Designing an antibody Fv against Yersinia pestis TusE

A phenylalanine at the end of a helix, surrounded by heavy-chain side chains in the starting antibody, marks this site on the sulfurtransferase TusE from Yersinia pestis. All structures and binding outcomes here are predicted, not measured.

Target sequence: MLEFEGRIIDTDAQGYLKNSTDWSEALAPVLAEQEGITLTEPHWEVVRFVRAFYQEFNTSPAIRMLVKAMAQKYGEEKGNSRYLYRLFPKGPAKQATKIAGLPKPVKCI

Starting design: VH: EVQLVQSGAEVKKPGESLKISCKGSGYTFTGFTIAWVRQMPGKGLEWMGMILPEFSIIRYSPSFQGQVTISADKSITTAYLQWSSLKASDTAMYYCARTDFIRIRALDYWGQGTLVTVSS VL: DIVMTQTPLSSPVTLGQPASISCRSSQSLVDFEGNTYLSWLQQRPGQPPRLLIYKVSNRFSGVPDRFSGSGAGTDFTLKISRVEAEDVGVYYCMQSLNGEPTFGGGTKVEIK

The two are predicted to dock like this:
Amino acid sequence: MLEFEGRIIDTDAQGYLKNSTDWSEALAPVLAEQEGITLTEPHWEVVRFVRAFYQEFNTSPAIRMLVKAMAQKYGEEKGNSRYLYRLFPKGPAKQATKIAGLPKPVKCI
Amino acid sequence: EVQLVQSGAEVKKPGESLKISCKGSGYTFTGFTIAWVRQMPGKGLEWMGMILPEFSIIRYSPSFQGQVTISADKSITTAYLQWSSLKASDTAMYYCARTDFIRIRALDYWGQGTLVTVSS
Amino acid sequence: DIVMTQTPLSSPVTLGQPASISCRSSQSLVDFEGNTYLSWLQQRPGQPPRLLIYKVSNRFSGVPDRFSGSGAGTDFTLKISRVEAEDVGVYYCMQSLNGEPTFGGGTKVEIK
Repeated sequence: MLEFEGRIIDTDAQGYLKNSTDWSEALAPVLAEQEGITLTEPHWEVVRFVRAFYQEFNTSPAIRMLVKAMAQKYGEEKGNSRYLYRLFPKGPAKQATKIAGLPKPVKCI
Repeated sequence: EVQLVQSGAEVKKPGESLKISCKGSGYTFTGFTIAWVRQMPGKGLEWMGMILPEFSIIRYSPSFQGQVTISADKSITTAYLQWSSLKASDTAMYYCARTDFIRIRALDYWGQGTLVTVSS
Repeated sequence: DIVMTQTPLSSPVTLGQPASISCRSSQSLVDFEGNTYLSWLQQRPGQPPRLLIYKVSNRFSGVPDRFSGSGAGTDFTLKISRVEAEDVGVYYCMQSLNGEPTFGGGTKVEIK
């Protein structure tokens, strides 16, 4: 459970939103703060990418998918594990998906 | 430049199987989706589904779920549309088209089409 | 399912005169970043469709500047400033907001 703007936002034990329609750009910094992250524009690039990926494919990207897709869009400078773990130390796919208000990444499908 | 080249026209009988192909060239095949679009004679366009070959992510239109199989072979940069048992109502033109889901999010390049005729 | 409604069904036009095609979506095509995913396709007789306009108003590569797109939210327009003989065909609007594109029913542009 998370309180935001006088509302109770429903989350699971790991902090994933239970209802993706509760997400907003205003909620994302609050979700990031719970992950120990202050959102910067580089973080937002990844968060927006994860949301766009989910909109297109109806699945959250796993780390392998995220690395390859980021490399294709932004180049290998941003499409590598080292860069992504620097932004999201506890796991880029997990943390970016959580901050994006999307379901847990799946390894396949 | 970017080309999608489809397999040739097919004349089939009801109950036969069929697999048609769409070969991409002039771009990084795995970086884009390939969609299949049906056009029945004298009718408009119907999106059937798509594949993102890099990760084998496949989506079907609800109208085509269970009716066809979409697949790809990355090693030869080819996507496929497949029926296990054709019906006369499958007579149509079938197009493949690609999407740059990151930038354009539209069907930007199209194959020439594969005419499938199913008649007894 | 996002329903796309085109008008008119047929647009007979004198060569050199403008043509205008309308498209309406059953819901907003705007994503959380403010991008609007409305495209226009042209299908000449006997040919595959080709992309003309993406994201409402951006001309795709090789598309003449006599084609322009406009609109917002749910209401969109394709204009051809001066129709040429090669512009004969069927025009489709298409939405691609959430990875399951849907098409309008098409508008036939023909020379009268």

Numbering is sequential along each chain, not by an antibody scheme. Binder residues are marked VH or VL, and unmarked residues, such as that phenylalanine, F57, are the target's. Each trial modifies the baseline, the best design so far.

1. VH G31→S/VH M50→W: keep or toss, binding-wise? Result: Toss; predicted binding worsens slightly. In CDR-H1, serine makes a hydrogen bond to Q72, which glycine only grazed. In CDR-H2, tryptophan keeps methionine's contact with F57 and adds E56, but VH I57 and VH R59 lose their packing against F57. The larger ring may crowd its neighbours, though neither substitution is tested alone.

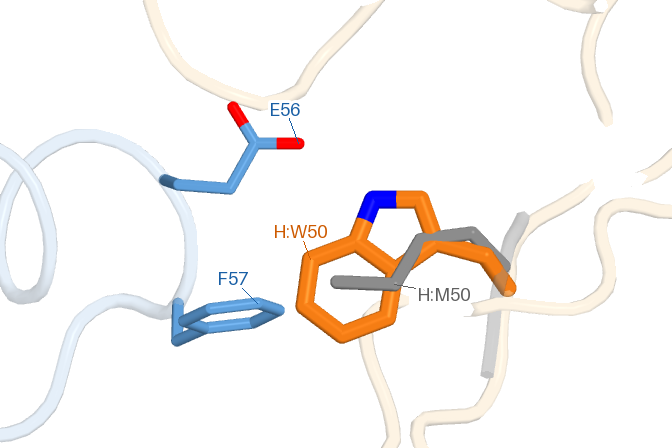
VH M50→W beside E56 and F57, with the old side chain in gray, the new one in orange and target residues in blue. These views use one predicted model apiece and draw its polar contacts as dashes; the text follows the consensus of the predictions, so the two can differ.

2. Does VH R59→T/VH F101→N reduce the binder's predicted affinity? Result: Yes, it reduces it greatly. In the baseline, VH R59 bonds to the E56 backbone and lies against F57, while VH F101 in CDR-H3 nestles among F49, F53, E56 and F57. The variant cannot be placed reliably. Short polar side chains probably cannot cover this aromatic patch.

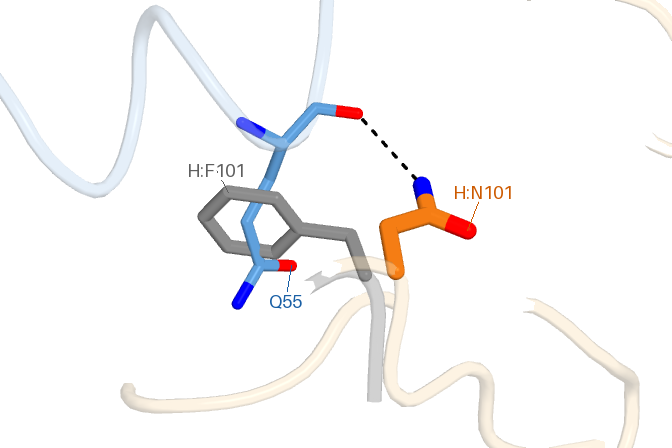
VH F101→N with Q55, the old binder superimposed on the new pose.

3. What is the expected effect of VH F55→L/VH F101→I on binding? Result: Expected to diminish it sharply. VH F55 in CDR-H2 rested on R64, M65 and K68, and VH F101 on the aromatic patch. Both replacements are hydrophobic, yet no dependable pose emerges, suggesting that ring size or shape matters at one or both positions.

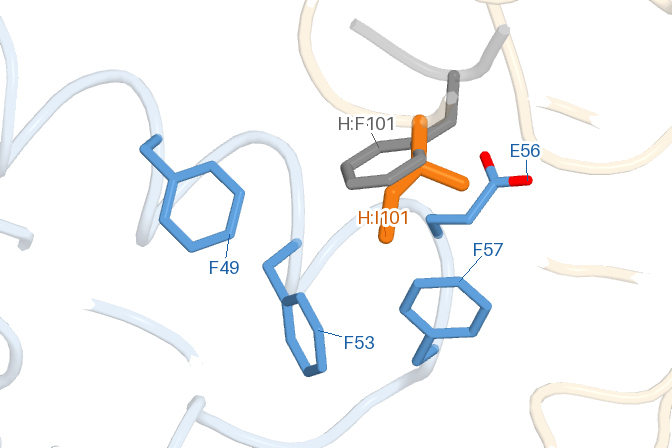
VH F101→I with F49, F53, E56 and F57.

4. Does VH I57→V/VL E33→G make a better or a worse binder? Result: A worse binder, by prediction. One carbon shorter than isoleucine, valine in CDR-H2 still reaches F57 but loses F53 and M65. Glycine in CDR-L1 gives up glutamate's packing and salt bridge with R48. Either loss could explain the decline.

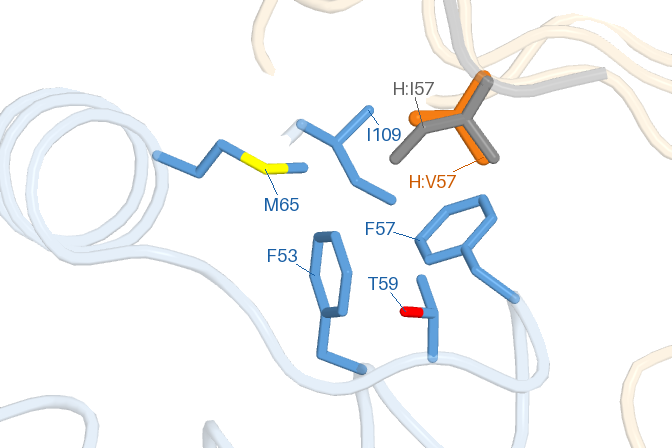
VH I57→V with F53, F57 and M65.

5. What happens to binding when the binder carries VH F101→W/VH I102→L? Result: Predicted binding improves, and both substitutions enter the baseline. Tryptophan meets F49, F53, E56 and F57 as phenylalanine did, but with a broader ring. Leucine keeps F49 and K73 and adds Q72. Together they probably fill the surface under CDR-H3 better, and the gain comes even though VL E33 loses its salt bridge to R48.

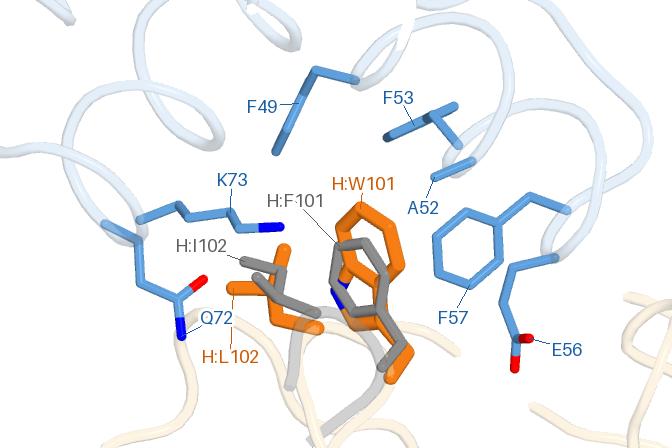
VH F101→W/VH I102→L with F49, F53, E56, F57, Q72 and K73.

6. VL E33→L/VL E100→P: keep or toss? Result: Either. Predicted binding is about the same, so the baseline stands. Leucine lies against R48 as glutamate did, which suggests that this contact needs no negative charge. Neither glutamate nor proline at VL 100, in CDR-L3, makes lasting contact with the target.

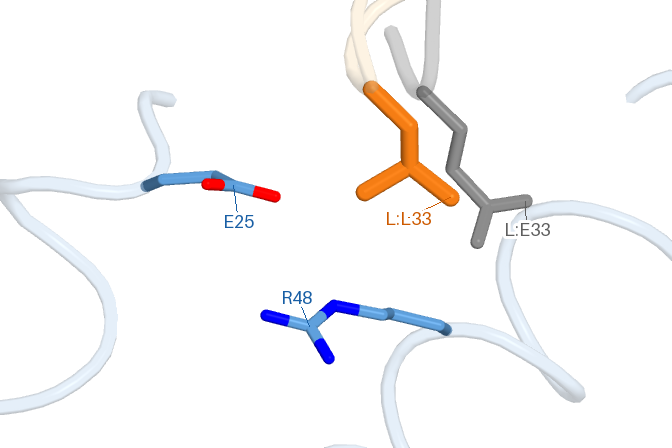
VL E33→L with E25 and R48.

7. Does VH I57→F/VL G99→N reduce predicted affinity? Result: Yes, severely. The new phenylalanine keeps target F57 but trades F53 for T59. Asparagine in CDR-L3 meets N58, where glycine only skimmed Q55 and E56. VH R59 loses its hold on E56 and F57, and the salt bridge from VH E54 to K68 breaks. Added bulk at either position may unseat CDR-H2.

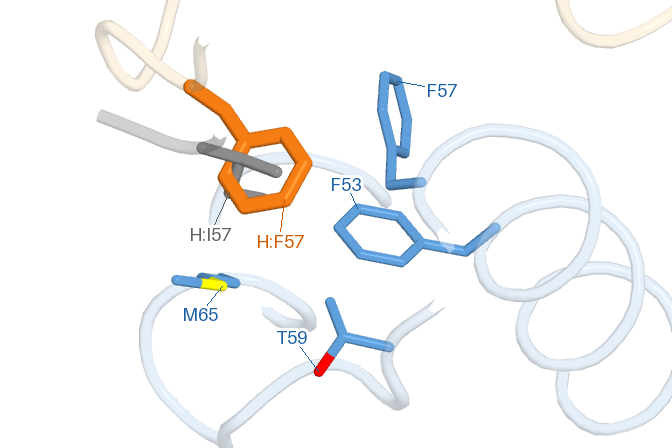
VH I57→F with target F53, F57, T59 and M65.

8. What is the expected effect of VH G31→R/VL E33→L? Result: Expected to enhance binding slightly, and both are carried forward. Arginine lies along Q72, replacing glycine's backbone hydrogen bond with packing. Leucine keeps the R48 contact, and VH W101 now reaches A69. The leucine was part of a neutral pair in trial 6, which hints at a role for arginine without establishing one.

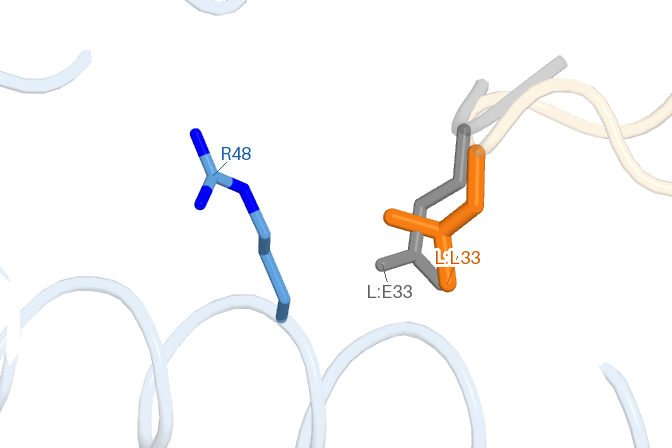
VL E33→L beside R48.

9. Is the binder better or worse with VH R31→K/VH W101→F? Result: Worse, as modelled. Lysine preserves both the positive charge and the packing on Q72. Phenylalanine holds E56 and F57 but lets go of F53 and A69. Thinner coverage of the hydrophobic patch is a plausible cause, although the lysine may contribute.

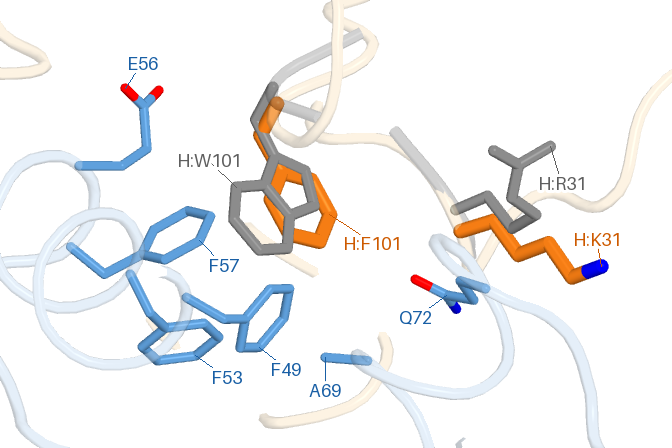
VH R31→K/VH W101→F with F53, E56, F57, A69 and Q72.

10. What happens to binding with VH T30→A/VH L102→I? Result: It is predicted to stay level, and the baseline is unchanged. Threonine in CDR-H1 only brushed Q72, so alanine has little to lose. Isoleucine retains Q72 and K73 but drops leucine's contact with F49 and its backbone hydrogen bond to K73, apparently at little cost.

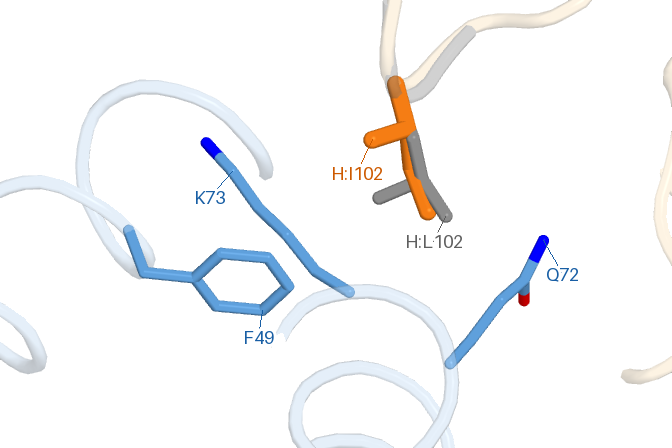
VH L102→I with F49, Q72 and K73.

11. VH T30→A/VH R103→Y: keep or toss? Result: Keep; predicted binding improves, and both join the baseline. Alanine again makes no stable contact. In CDR-H3, arginine hardly reached Q72, whereas tyrosine rests on K73 and hydrogen bonds to its backbone. A neutral ring should suit lysine's long hydrocarbon stem better than another positive charge does. Tyrosine is thus the likelier contributor, though it is not tested alone.

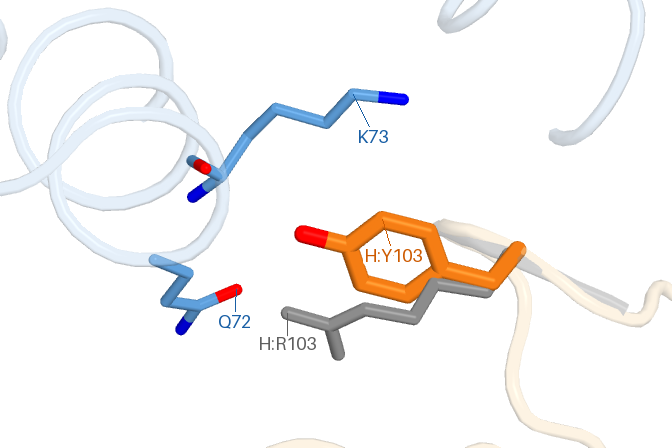
VH R103→Y with Q72 and K73.

12. Does VL N98→R/VL G99→R reduce predicted affinity? Result: Yes, by a wide margin. The original CDR-L3 residues sit lightly by Q55 and E56, and the arginines make only glancing contacts from Q55 to N58, with no salt bridge. VH R59 shifts its hydrogen bond from the backbone of E56 to that of F57 and stops packing there. Two long cations may crowd or repel it.

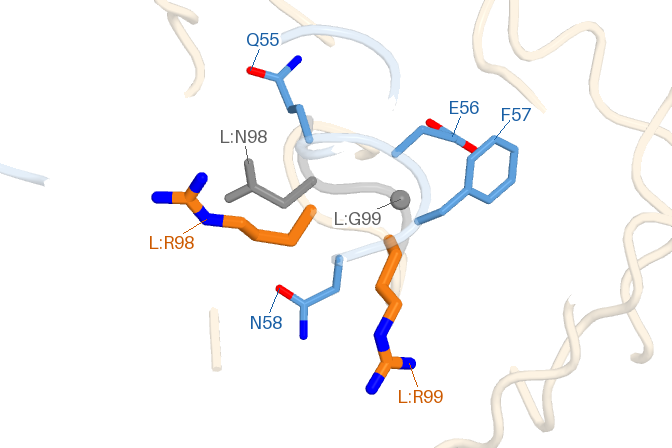
VL N98→R/VL G99→R with Q55, E56, F57 and N58.

13. What effect is expected from VH R31→L/VL N98→H? Result: Expected to diminish binding greatly. Leucine leans on Q72 as arginine did, and histidine stays as peripheral to Q55 and E56 as asparagine, so the local contacts do not explain the drop. Elsewhere, VH F55 moves from F53 toward R64, VH W101 loses A69, and VH L102 no longer packs against K73.

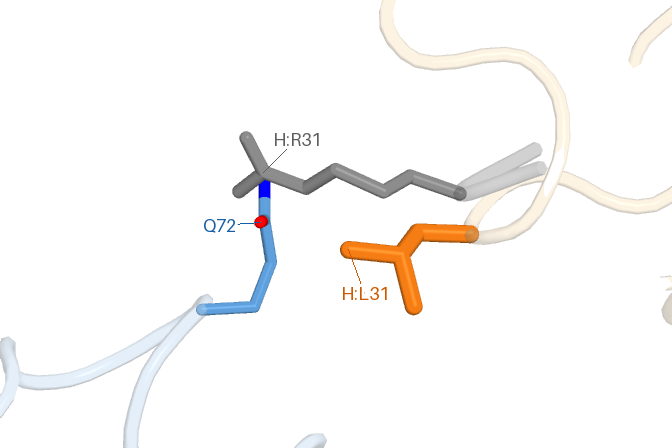
VH R31→L beside Q72.

14. Does VH W101→F/VH Y103→R give a better or a worse binder? Result: A worse one, as computed. Both substitutions restore starting residues. Phenylalanine loses tryptophan's reach to F49 and A69, and arginine loses tyrosine's packing and hydrogen bond at K73. The salt bridge from VH R105 to E56 also disappears, so CDR-H3 seems to loosen as a whole.

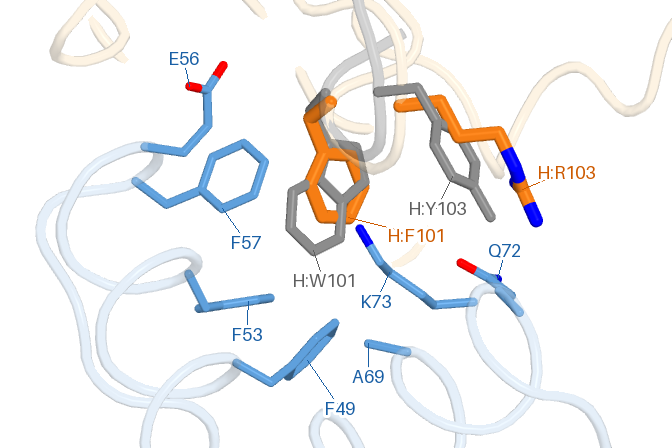
VH W101→F/VH Y103→R with F49, F53, E56, F57, A69 and K73.

15. What happens when the binder carries VH W101→M/VL F32→D? Result: Predicted binding deteriorates drastically. Tryptophan spanned the aromatic patch, and VL F32 in CDR-L1 covered R48, R51 and A52. The variant has no trustworthy pose. Aspartate might seem a match for those arginines, but the pair removes two broad rings, and a flexible methionine and a small acid probably cannot replace that surface.

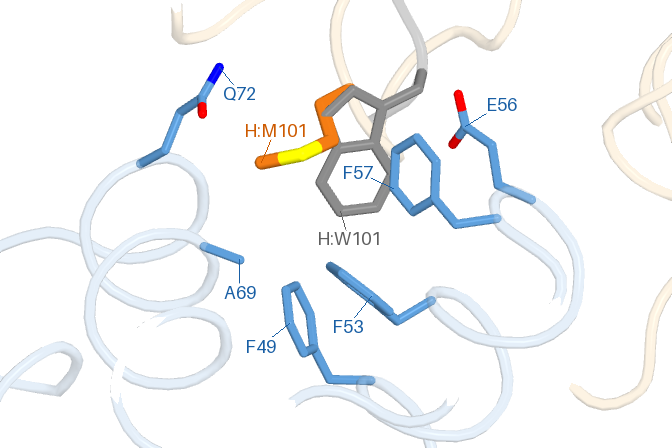
VH W101→M with F49, F53, E56, F57 and A69.

16. VH R31→G/VH L102→I: keep or toss? Result: Either. Predicted binding hardly moves, and the baseline stays. Glycine exchanges arginine's packing on Q72 for a backbone hydrogen bond, which may compensate. Isoleucine again keeps Q72 and K73 while giving up F49 and the hydrogen bond to K73. Neither VH R31 nor VH L102 appears essential.

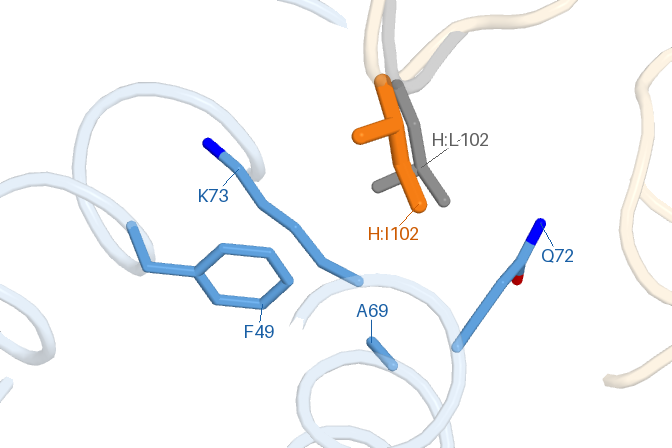
VH L102→I with F49, A69, Q72 and K73.

17. Does VH R31→S/VH I57→V reduce predicted affinity? Result: Yes, steeply. Serine hydrogen bonds to Q72 in place of arginine's packing, while valine keeps F57 and loses F53, as in trial 4. VH F55 also leaves F53, and VH W101 leaves A69. The new polar contact probably cannot offset this thinning of the hydrophobic centre, though the two substitutions cannot be separated.

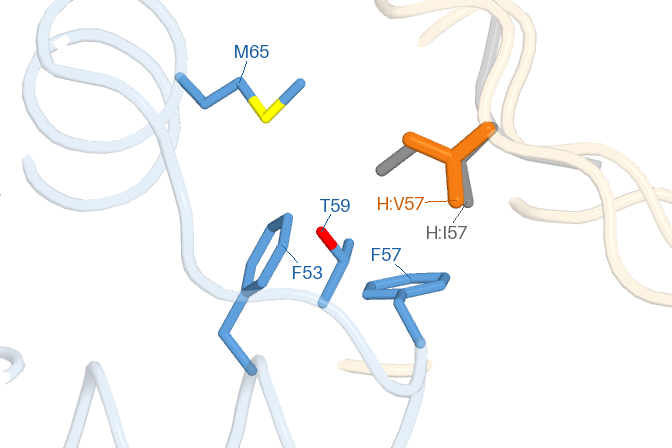
VH I57→V with F53, F57, T59 and M65.

18. What is the expected effect of VH W101→F/VH L102→Y? Result: Expected to diminish binding. Phenylalanine stays on the aromatic patch, gaining A52 and losing A69. Tyrosine keeps leucine's contacts and picks up A69 itself. These contacts alone do not explain the decline, but VH Y103 stops packing against K73 and VH T33 leaves F57, so the reshaped loop may disturb its neighbours.

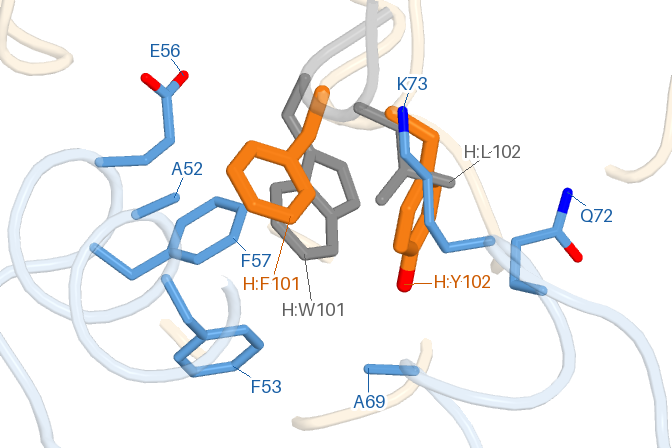
VH W101→F/VH L102→Y with A52, F53, F57, A69, Q72 and K73.

The best design overall is the baseline from trial 11, predicted to bind far better than the start and modelled with a confident interface. It carries VH T30→A/VH G31→R/VH F101→W/VH I102→L/VH R103→Y/VL E33→L.

Final design: VH: EVQLVQSGAEVKKPGESLKISCKGSGYTFARFTIAWVRQMPGKGLEWMGMILPEFSIIRYSPSFQGQVTISADKSITTAYLQWSSLKASDTAMYYCARTDWLYIRALDYWGQGTLVTVSS VL: DIVMTQTPLSSPVTLGQPASISCRSSQSLVDFLGNTYLSWLQQRPGQPPRLLIYKVSNRFSGVPDRFSGSGAGTDFTLKISRVEAEDVGVYYCMQSLNGEPTFGGGTKVEIK

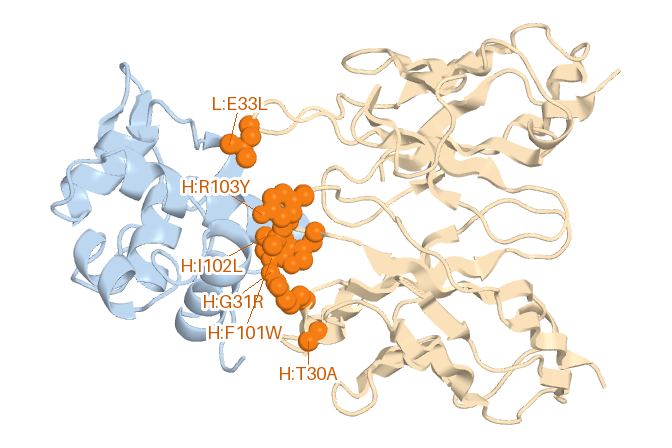
The final complex, with the target in pale blue, the binder in pale orange and side chains that differ from the start as orange spheres.

What does this target want from a binder? Since substitutions came in pairs, preferences at single positions are inferences. The predictions favor a large aromatic at VH 101, ideally tryptophan, over F49, F53, F57 and A69. Beside it they favor isoleucine at VH 57 and phenylalanine at VH 55, with VH T33, VH M50 and VH L52 enclosing F57. Toward Q72 and K73, they favor leucine or isoleucine at VH 102 and tyrosine at VH 103, while VH 31 accepts arginine or glycine.

Around this centre, the favored design keeps VH R59 bonded to the E56 backbone, salt bridges from VH R105 to E56 and VH E54 to K68, and VL F32 against R48, R51 and A52. VL 33 can meet R48 with leucine as well as glutamate. The predictions weigh against non-aromatic residues at VH 101, valine or phenylalanine at VH 57, bulkier residues at VL 98 and VL 99, and new contacts at the rim that come at the expense of packing on F53 and F57.